# Remodelling a Minibinder Interface on the Repressor YtrA

The target is the HTH-type transcriptional repressor YtrA, from Bacillota.

Target sequence: MQLKDQIKCAIATGRLRPGEQLPTVRQLAVELRINPNTVSRVYSELEREGLLATRQGKGSFVQEKNVVSPALPVLEKLIDDLLVRALELGFSIDQVMDILQKKVKEAEPIGPEKGKRE

Starting minibinder sequence: SKKKKLRKKLRKKIKKGAKRLYKIQKEEYKNNPRKLRIARRTYRRLLRRYLRRVDRAAAGGGAGEADLEDLAERSDPSYALIFFLLFNQMLQNQ

Computed backbone of the complex, before any changes:
């Protein structure tokens, strides 16, 4: 979903920082001229993924980075497994990092991938 | 008047959000003159559109007051996000 990815991009790039407030579902739907149910679903998905937090009576906020997420150990195990499996398949750490960087750039709305390793 | 004071406050808030966004975009695209030019033009256009919307709402009757209050309730970072998302929509439609 493009809206979800764009909000994730805004958070990742610092355009929206930890602890900052998002527009309400209604406000964003009006400004973008999209269905409020779409915005509501995107906000709910981002909250479930740990990127947003709802503050009762105050709306949706970017999750604080200094809050320890109960999902962090799960993410760490996934990354560990990725590295083990990649090495078993014959890839070096450098190759894994190159592939990850390529996939991250493919998710961004900017131009063609650079011709060197990064 | 109340509307005049709210208009000034809201224009300042919108300018602050746009400036924050453009500061980040300028650094991000510093080595991409084409994207930097598009970003600069687009943010000026969006900023002008929103400032005119505020001025129109401030000049209107009771319906204008409600729109003005809604715009004022938005946080400064909300305007930066809204402008970023609108910018991306404009890129997709080109």
């Amino acid at each position: 979903m493009q809206l979800k990815d764009q909000i994730k991009c805004a958070i990742a790039t610092g355009r929206l920082r930890p602890g900052e407030q998002l527009p309400t579902v209604r406000q964003l739907a009006v400004e973008l001229r999209i269905n409020p149910n779409t915005v509501s679903r995107v906000y709910s998905e981002l909250e479930r993924e740990g990127l947003l937090a709802t503050r009762q009576g105050k709306g949706s906020f970017v999750q604080e980075k200094n809050v320890v997420s109960p999902a962090l150990p799960v993410l760490e195990k996934l990354i560990d497994d990725l590295l083990v499996r990649a090495l078993e398949l014959g890839f070096s750490i450098d190759q894994v990092m190159d592939i990850l960087q390529k996939k991250v750039k493919e998710a961004e709305p900017i131009g063609p991938e650079k011709g060197k390793r990064e | 008047s109340k509307k005049k004071k709210l208009r000034k406050k809201l224009r300042k808030k919108i300018k602050k959000g746009a400036k924050r966004l453009y500061k980040i975009q300028k650094e991000e695209y510093k080595n991409n003159p084409r994207k930097l030019r598009i970003a600069r033009r687009t943010y000026r256009r969006l900023l002008r559109r929103y400032l005119r919307r505020v001025d129109r709402a401030a000049a209107g009757g009771g319906a204008g007051e409600a729109d003005l209050e809604d715009l004022a309730e938005r946080s400064d970072p909300s305007y930066a996000l809204i402008f970023f998302l609108l910018f991306n929509q404009m890129l997709q439609n080109q």

Every structure and every effect on binding described here is computed, not measured in an experiment.

1. One would expect the serine 78 to threonine mutant, compared with the working design (at this point the starting minibinder), to bind the target more weakly. Ser78 lies on the binder's helix 4, where it hydrogen-bonds to the backbone of the target's Gln21 and rests against Pro23. Thr78 keeps the proline contact but loses the hydrogen bond, and nearby Arg74 and Ile82 lose their packing on Gln27 and Pro23. The extra methyl group is probably too bulky for this spot. Serine stays in the working design.

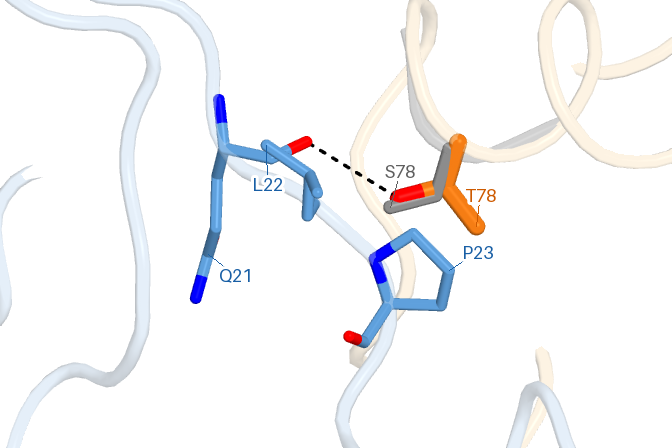
Serine 78 to threonine, near target residues Gln21, Leu22 and Pro23; the old side chain is gray, the new one orange and the target's residues blue. Only one of the repeated predictions is pictured each time, with dashes for its possible hydrogen bonds; the text follows the consensus of the predictions, so the two can differ.

2. Mutant: tyrosine 50 to tryptophan with leucine 85 to methionine; predicted classification: strongly affinity-reducing. On helix 2, Tyr50 both hydrogen-bonds to the target's Glu31 and packs on it; Trp50 only packs. On helix 4, Met85 keeps Leu85's contacts with Leu3, Gln6, Leu28 and Leu32 and adds Ile7. Elsewhere, the salt bridge from Asp70 to the target's Arg26 disappears, as does Arg74's packing on Glu31. The lost polar contacts may contribute, but the pair cannot be separated. Neither mutation is kept.

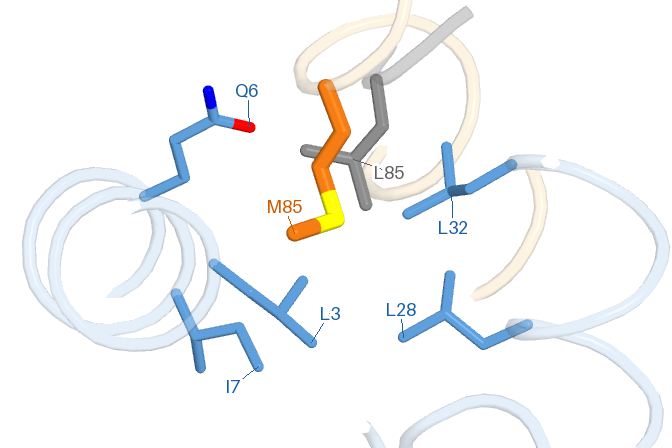
Leucine 85 to methionine, with target residues Leu3, Gln6, Ile7, Leu28 and Leu32.

3. Let's talk about serine 78 to aspartate. It is predicted to hurt binding to the target badly. The mutation returns to the helix 4 position beside the target's Gln21 and Pro23, replacing a small neutral side chain with a larger, negatively charged one. The model does not settle on a trustworthy placement for the mutant, so its contacts cannot be read. A plausible reason is that a charge gains nothing from nonpolar Pro23. The working design keeps Ser78.

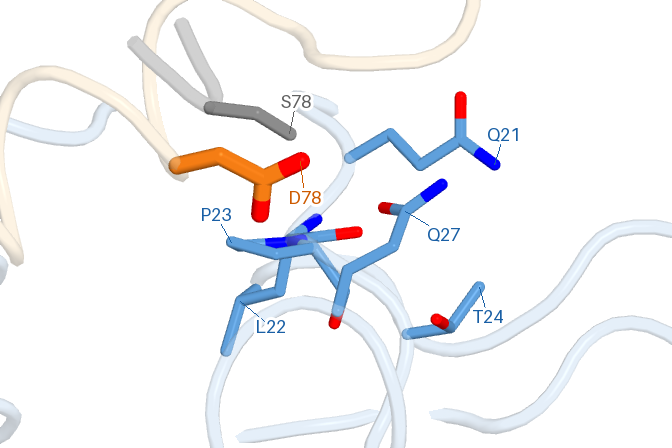
Serine 78 to aspartate, laid onto the earlier design's pose, near target residues Gln21, Leu22, Pro23, Thr24 and Gln27.

4. One would expect the mutant combining tyrosine 29 to asparagine with phenylalanine 84 to alanine, compared with the working design, to bind the target far more weakly. Tyr29, on helix 1, has no lasting contact with the target. Phe84, on helix 4, packs against the target's Ala10 and Arg15. Alanine removes most of that nonpolar surface, a likely contributor, although the two mutations are not tested apart here. The predicted complex is too uncertain to show what replaces the old contacts. Both original residues remain.

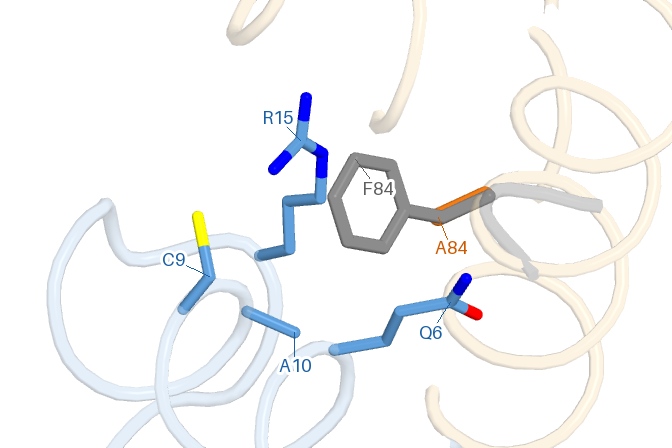
Phenylalanine 84 to alanine, with target residues Gln6, Cys9, Ala10 and Arg15.

5. Mutant: phenylalanine 84 to isoleucine; predicted classification: strongly affinity-reducing. This single mutation keeps a sizeable nonpolar side chain at the site facing the target's Ala10 and Arg15, but gives up the aromatic ring. The model again offers no reliable arrangement to inspect. Since isoleucine is greasy too, hydrophobicity alone seems insufficient; the flat ring of phenylalanine, which can lie against both an alanine and an arginine, probably matters. Phe84 stays.

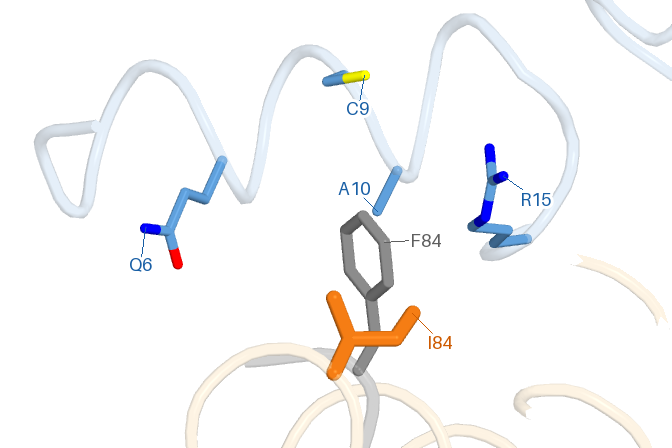
Phenylalanine 84 to isoleucine, with target residues Gln6, Cys9, Ala10 and Arg15.

6. Let's talk about phenylalanine 84 to arginine. It is predicted to hurt binding to the target badly. Here the ring gives way to a long, positively charged side chain, at a position where Phe84 touches the target's Ala10 and Arg15. The mutant's placement is uncertain, so no new contact can be claimed. The likely difficulty is charge: a second arginine near the target's Arg15 invites repulsion, and Ala10 offers it no compensation. The working design is unchanged.

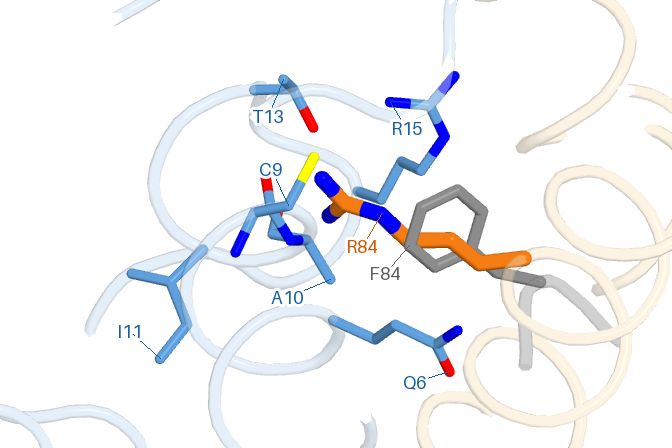
Phenylalanine 84 to arginine, laid onto the earlier design's pose, near target residues Gln6, Cys9, Ala10, Ile11, Thr13 and Arg15.

7. One would expect the leucine 85 to glutamate mutant, compared with the working design, to bind the target far more weakly. Leu85 is on helix 4 and packs on the target's Leu3, Gln6, Leu28 and Leu32, a mostly nonpolar set of neighbors. Glutamate is similar in length but carries a negative charge, which would have to give up water to sit among those leucines. That mismatch is the probable cause, though the mutant's own contacts cannot be modelled with confidence. Leu85 is retained.

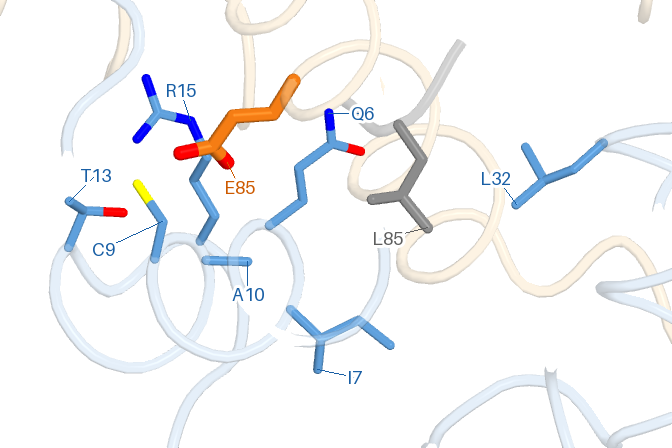
Leucine 85 to glutamate, laid onto the earlier design's pose, near target residues Gln6, Ile7, Cys9, Ala10, Thr13, Arg15 and Leu32.

8. Mutant: arginine 20 to lysine; predicted classification: strongly affinity-reducing. The binder's Arg20, on helix 1, forms a salt bridge with the target's Glu20 while sitting near the like-charged Arg17. Lysine preserves the positive charge, so charge alone does not account for the predicted loss. Arginine's broader, flatter charged group can make more hydrogen bonds than lysine's, which may be what counts here. The mutant's pose is too doubtful to check this. Arginine remains at position 20.

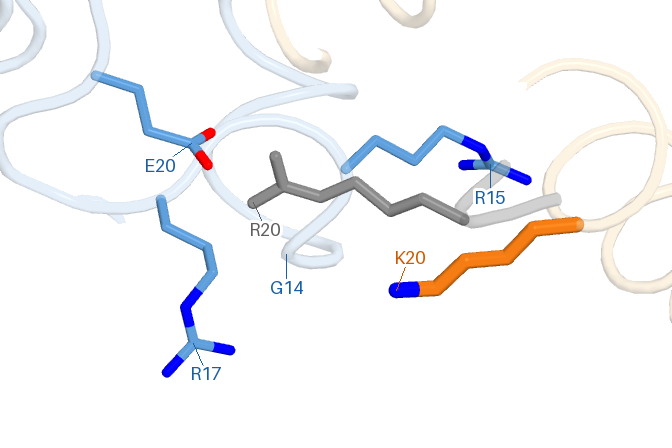
Arginine 20 to lysine, with target residues Gly14, Arg15, Arg17 and Glu20.

9. Let's talk about glutamine 25 to serine together with serine 78 to alanine. The pair is predicted to help binding to the target. On helix 1, Ser25 preserves the hydrogen bond that Gln25 makes to the target's Arg15, using a shorter side chain. On helix 4, Ala78 gives up the hydrogen bond to the backbone of Gln21 but still packs on Pro23. That bond therefore appears dispensable, at least in this combination, and small size at position 78 may be enough. The gain cannot be divided between the two. Both mutations enter the working design.

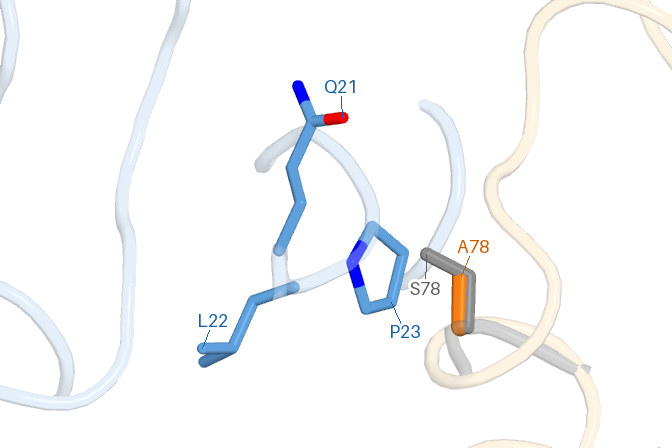
Serine 78 to alanine, with target residues Gln21, Leu22 and Pro23.

10. One would expect the mutant combining arginine 74 to serine with alanine 78 to threonine, compared with the working design, to bind the target far more weakly. Arg74, in the loop before helix 4, packs on the target's Gln27 and Glu31 and forms a salt bridge with Glu31. Ser74 is too short to replace this and has no stable contact. Thr78 still packs on Pro23, as Ala78 does. Either change could carry the penalty. Arg74 and Ala78 stay.

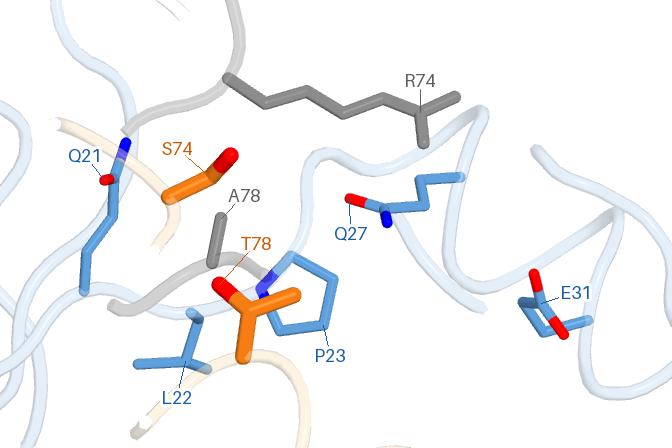
Alanine 78 to threonine and arginine 74 to serine, with target residues Gln21, Leu22, Pro23, Gln27 and Glu31.

11. Mutant: glutamate 28 to methionine with glutamine 92 to leucine; predicted classification: strongly affinity-reducing. Glu28, on helix 1, forms a salt bridge with the target's Arg15, which uncharged Met28 only grazes. At the far end of helix 4, Gln92 hydrogen-bonds to the target's Gln2; Leu92 finds no steady partner. Arg20's packing on Arg17 and Ser25's hydrogen bond to Arg15 also vanish. Losing polar partners on both helices is a reasonable explanation, with the shares unknown. Neither mutation is adopted.

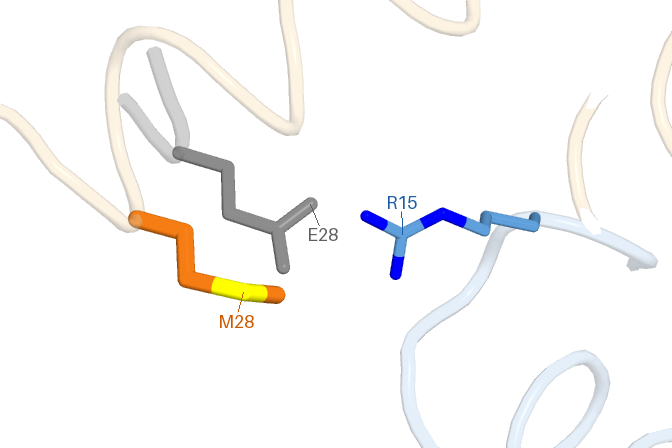
Glutamate 28 to methionine, with target residue Arg15.

12. Let's talk about arginine 74 to leucine. It is not predicted to change binding to the target appreciably. Arg74 packs on the target's Gln27 and Glu31 and pairs its charge with Glu31. Leu74 loses the salt bridge and the Glu31 contact, but holds on to Gln27 and gains Pro23. Nonpolar packing seems to make up for the missing charge pair. With no predicted advantage, the mutation is not carried forward, and Arg74 remains.

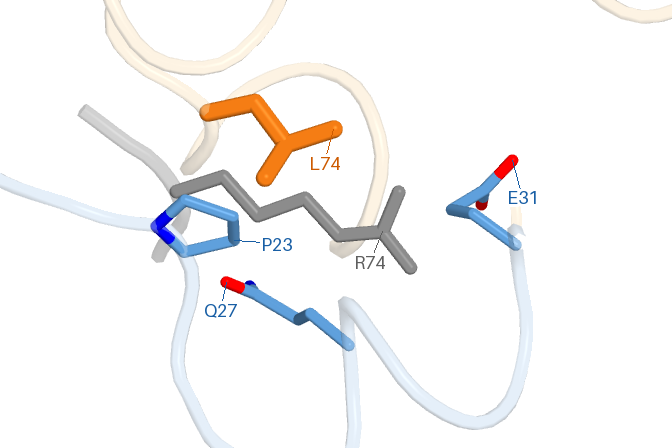
Arginine 74 to leucine, with target residues Pro23, Gln27 and Glu31.

13. One would expect the mutant combining phenylalanine 84 to histidine with glutamine 92 to serine, compared with the working design, to bind the target far more weakly. In the working design Phe84 packs on the target's Cys9, Ala10 and Arg15. His84 keeps the last two, adds a hydrogen bond to Arg15 and loses Cys9. Ser92 loses Gln92's hydrogen bond to Gln2, and Arg20 no longer packs on Arg17. Histidine's smaller, more polar ring may suit this site less well, but the serine mutation clouds the reading. Both original residues stay.

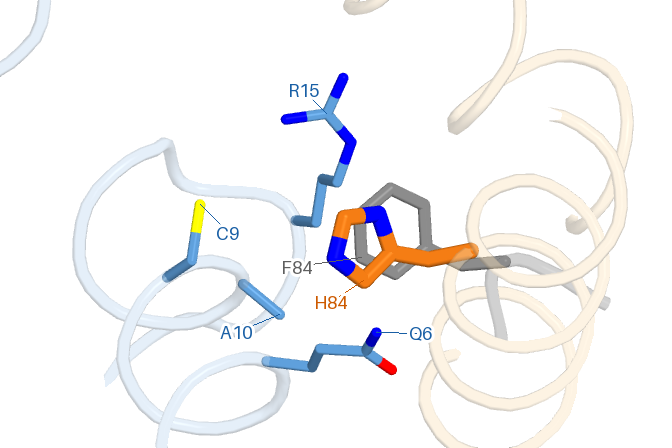
Phenylalanine 84 to histidine, with target residues Gln6, Cys9, Ala10 and Arg15.

14. Mutant: glutamate 28 to proline; predicted classification: affinity-reducing. Proline cannot form the salt bridge that Glu28 makes with the target's Arg15, and it tends to disrupt a helix such as helix 1. The disturbance reaches further: Arg20 loses its contacts with Arg17 and Glu20, and Arg74 its packing on Gln27, while Leu81 gains a contact with Ile7. Lost charge pairing and a strained helix are both credible causes. Glu28 is kept.

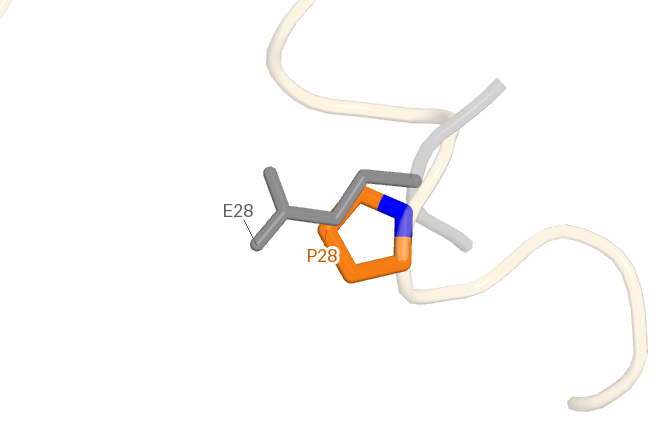
Glutamate 28 to proline, with the old binder laid onto the new pose; no target residue is close enough to be drawn.

15. Let's talk about glutamate 28 to methionine together with tyrosine 50 to glutamine. The pair is predicted to hurt binding to the target badly. Glu28 provides a salt bridge to the target's Arg15, and Tyr50 a hydrogen bond and packing at Glu31. Methionine cannot supply the charge, and glutamine lacks the aromatic ring. These losses fit the prediction, but the mutant's pose is unreliable and the two effects are entangled. The working design keeps Glu28 and Tyr50.

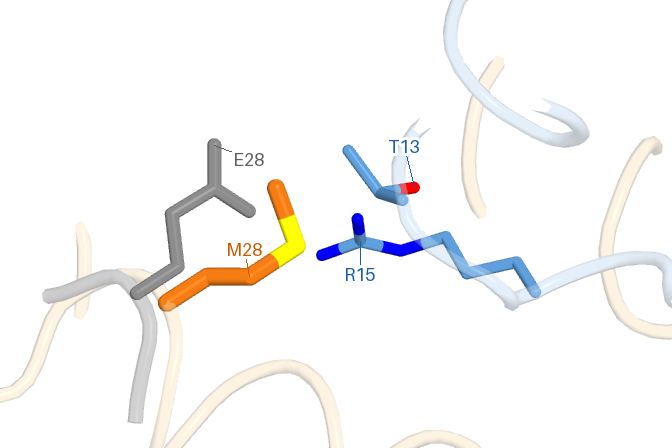
Glutamate 28 to methionine, laid onto the earlier design's pose, near target residues Thr13 and Arg15.

16. One would expect the leucine 21 to valine mutant, compared with the working design, to bind the target more tightly. Leu21 is on helix 1 and packs on the target's Arg15. Val21, shorter but equally nonpolar, makes the same contact. The listed contacts therefore do not explain the predicted gain; a slightly better fit of the smaller side chain is only a possibility. Valine 21 joins Ser25 and Ala78 in the working design.

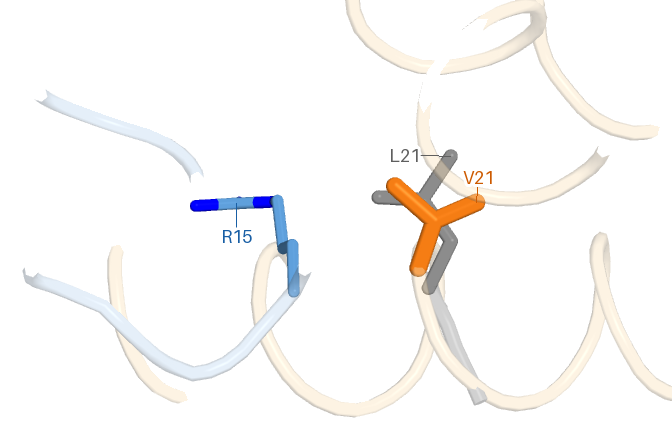
Leucine 21 to valine, with target residue Arg15.

17. Mutant: alanine 78 to threonine; predicted classification: strongly affinity-reducing. This time the mutation stands alone. Thr78 still packs on the target's Pro23, just as Ala78 does, but the salt bridge between the binder's Asp70 and the target's Arg26 is lost. Threonine's added bulk may disturb the surrounding fit, even though its own contact survives. Alanine stays at position 78.

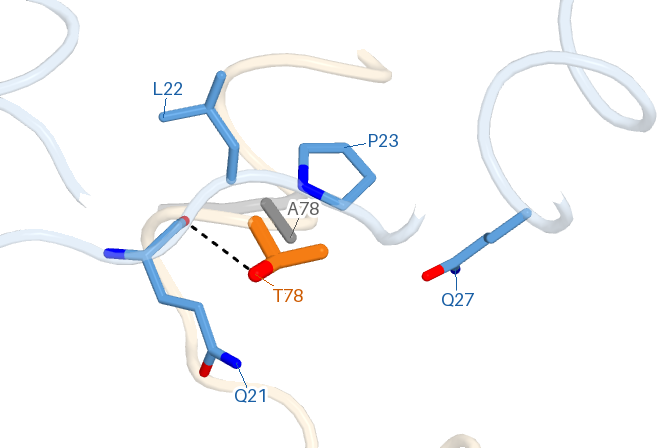
Alanine 78 to threonine, with target residues Gln21, Leu22, Pro23 and Gln27.

18. Let's talk about glutamine 89 to tryptophan. It is predicted to hurt binding to the target. Gln89, on helix 4, hydrogen-bonds to the backbone of the target's Leu32 and packs on the same residue. Trp89 has no steady contact at all. Its large ring system is probably too big for the space glutamine occupies, and it cannot replace the amide's hydrogen bonding. Gln89 is retained.

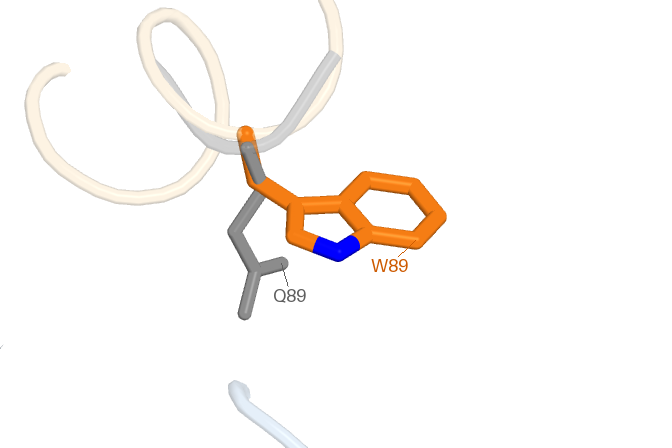
Glutamine 89 to tryptophan, with the old binder laid onto the new pose; no target residue is close enough to be drawn.

19. One would expect the glycine 17 to alanine mutant, compared with the working design, to bind the target more weakly. Position 17, near the start of helix 1, has no steady contact with the target before or after the mutation. The one recorded loss is Arg20's packing on the target's Arg15. Any effect is therefore likely indirect, and the contacts explain it only in part. Gly17 stays.

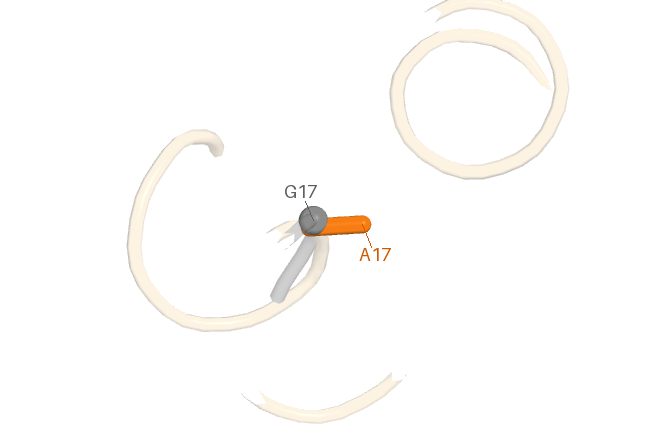
Glycine 17 to alanine, with the old binder laid onto the new pose; no target residue is close enough to be drawn.

The best design overall is the working design with Val21, Ser25 and Ala78, predicted to bind far more tightly than the starting minibinder.

Final minibinder sequence: SKKKKLRKKLRKKIKKGAKRVYKISKEEYKNNPRKLRIARRTYRRLLRRYLRRVDRAAAGGGAGEADLEDLAERSDPAYALIFFLLFNQMLQNQ

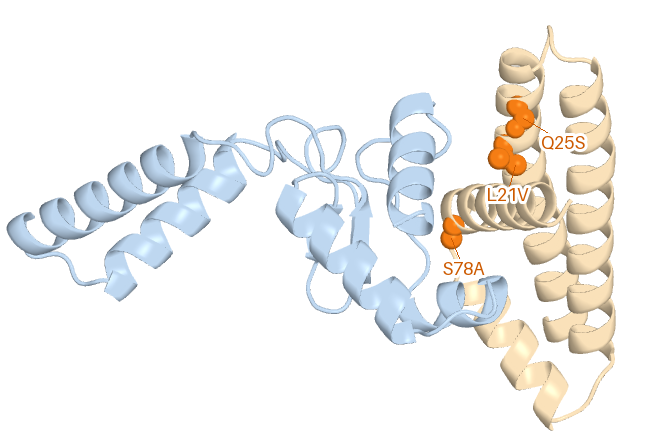
The whole final complex, target pale blue and binder pale orange, with the side chains that differ from the start, at positions 21, 25 and 78, as orange spheres.

## What this target wants from a binder

The predictions favor a binder whose helix 4 supplies nonpolar side chains and whose helix 1 supplies matched charges. Position 84 favors phenylalanine against the target's Ala10 and Arg15: isoleucine and arginine fail alone, alanine and histidine in pairs. Position 85 wants an uncharged, nonpolar side chain among Leu3, Gln6, Leu28 and Leu32; glutamate is strongly disfavored, while methionine is tested only in a pair. Position 78, beside Pro23, should stay small: threonine and aspartate are disfavored.

On helix 1, arginine 20 is preferred over lysine for the target's Glu20, and an acidic residue at 28 suits Arg15, though methionine there is tested only in pairs. Valine at 21 is favored, and serine at 25 is acceptable alongside alanine 78. Position 74 accepts either arginine or leucine. Glutamine 89 suits the backbone of Leu32 better than tryptophan does, and glycine 17 is best left alone. Tyrosine 50 and glutamine 92 look useful, but their replacements are never tested singly. Above all, avoid placing charge in the nonpolar contacts or adding bulk beside Pro23.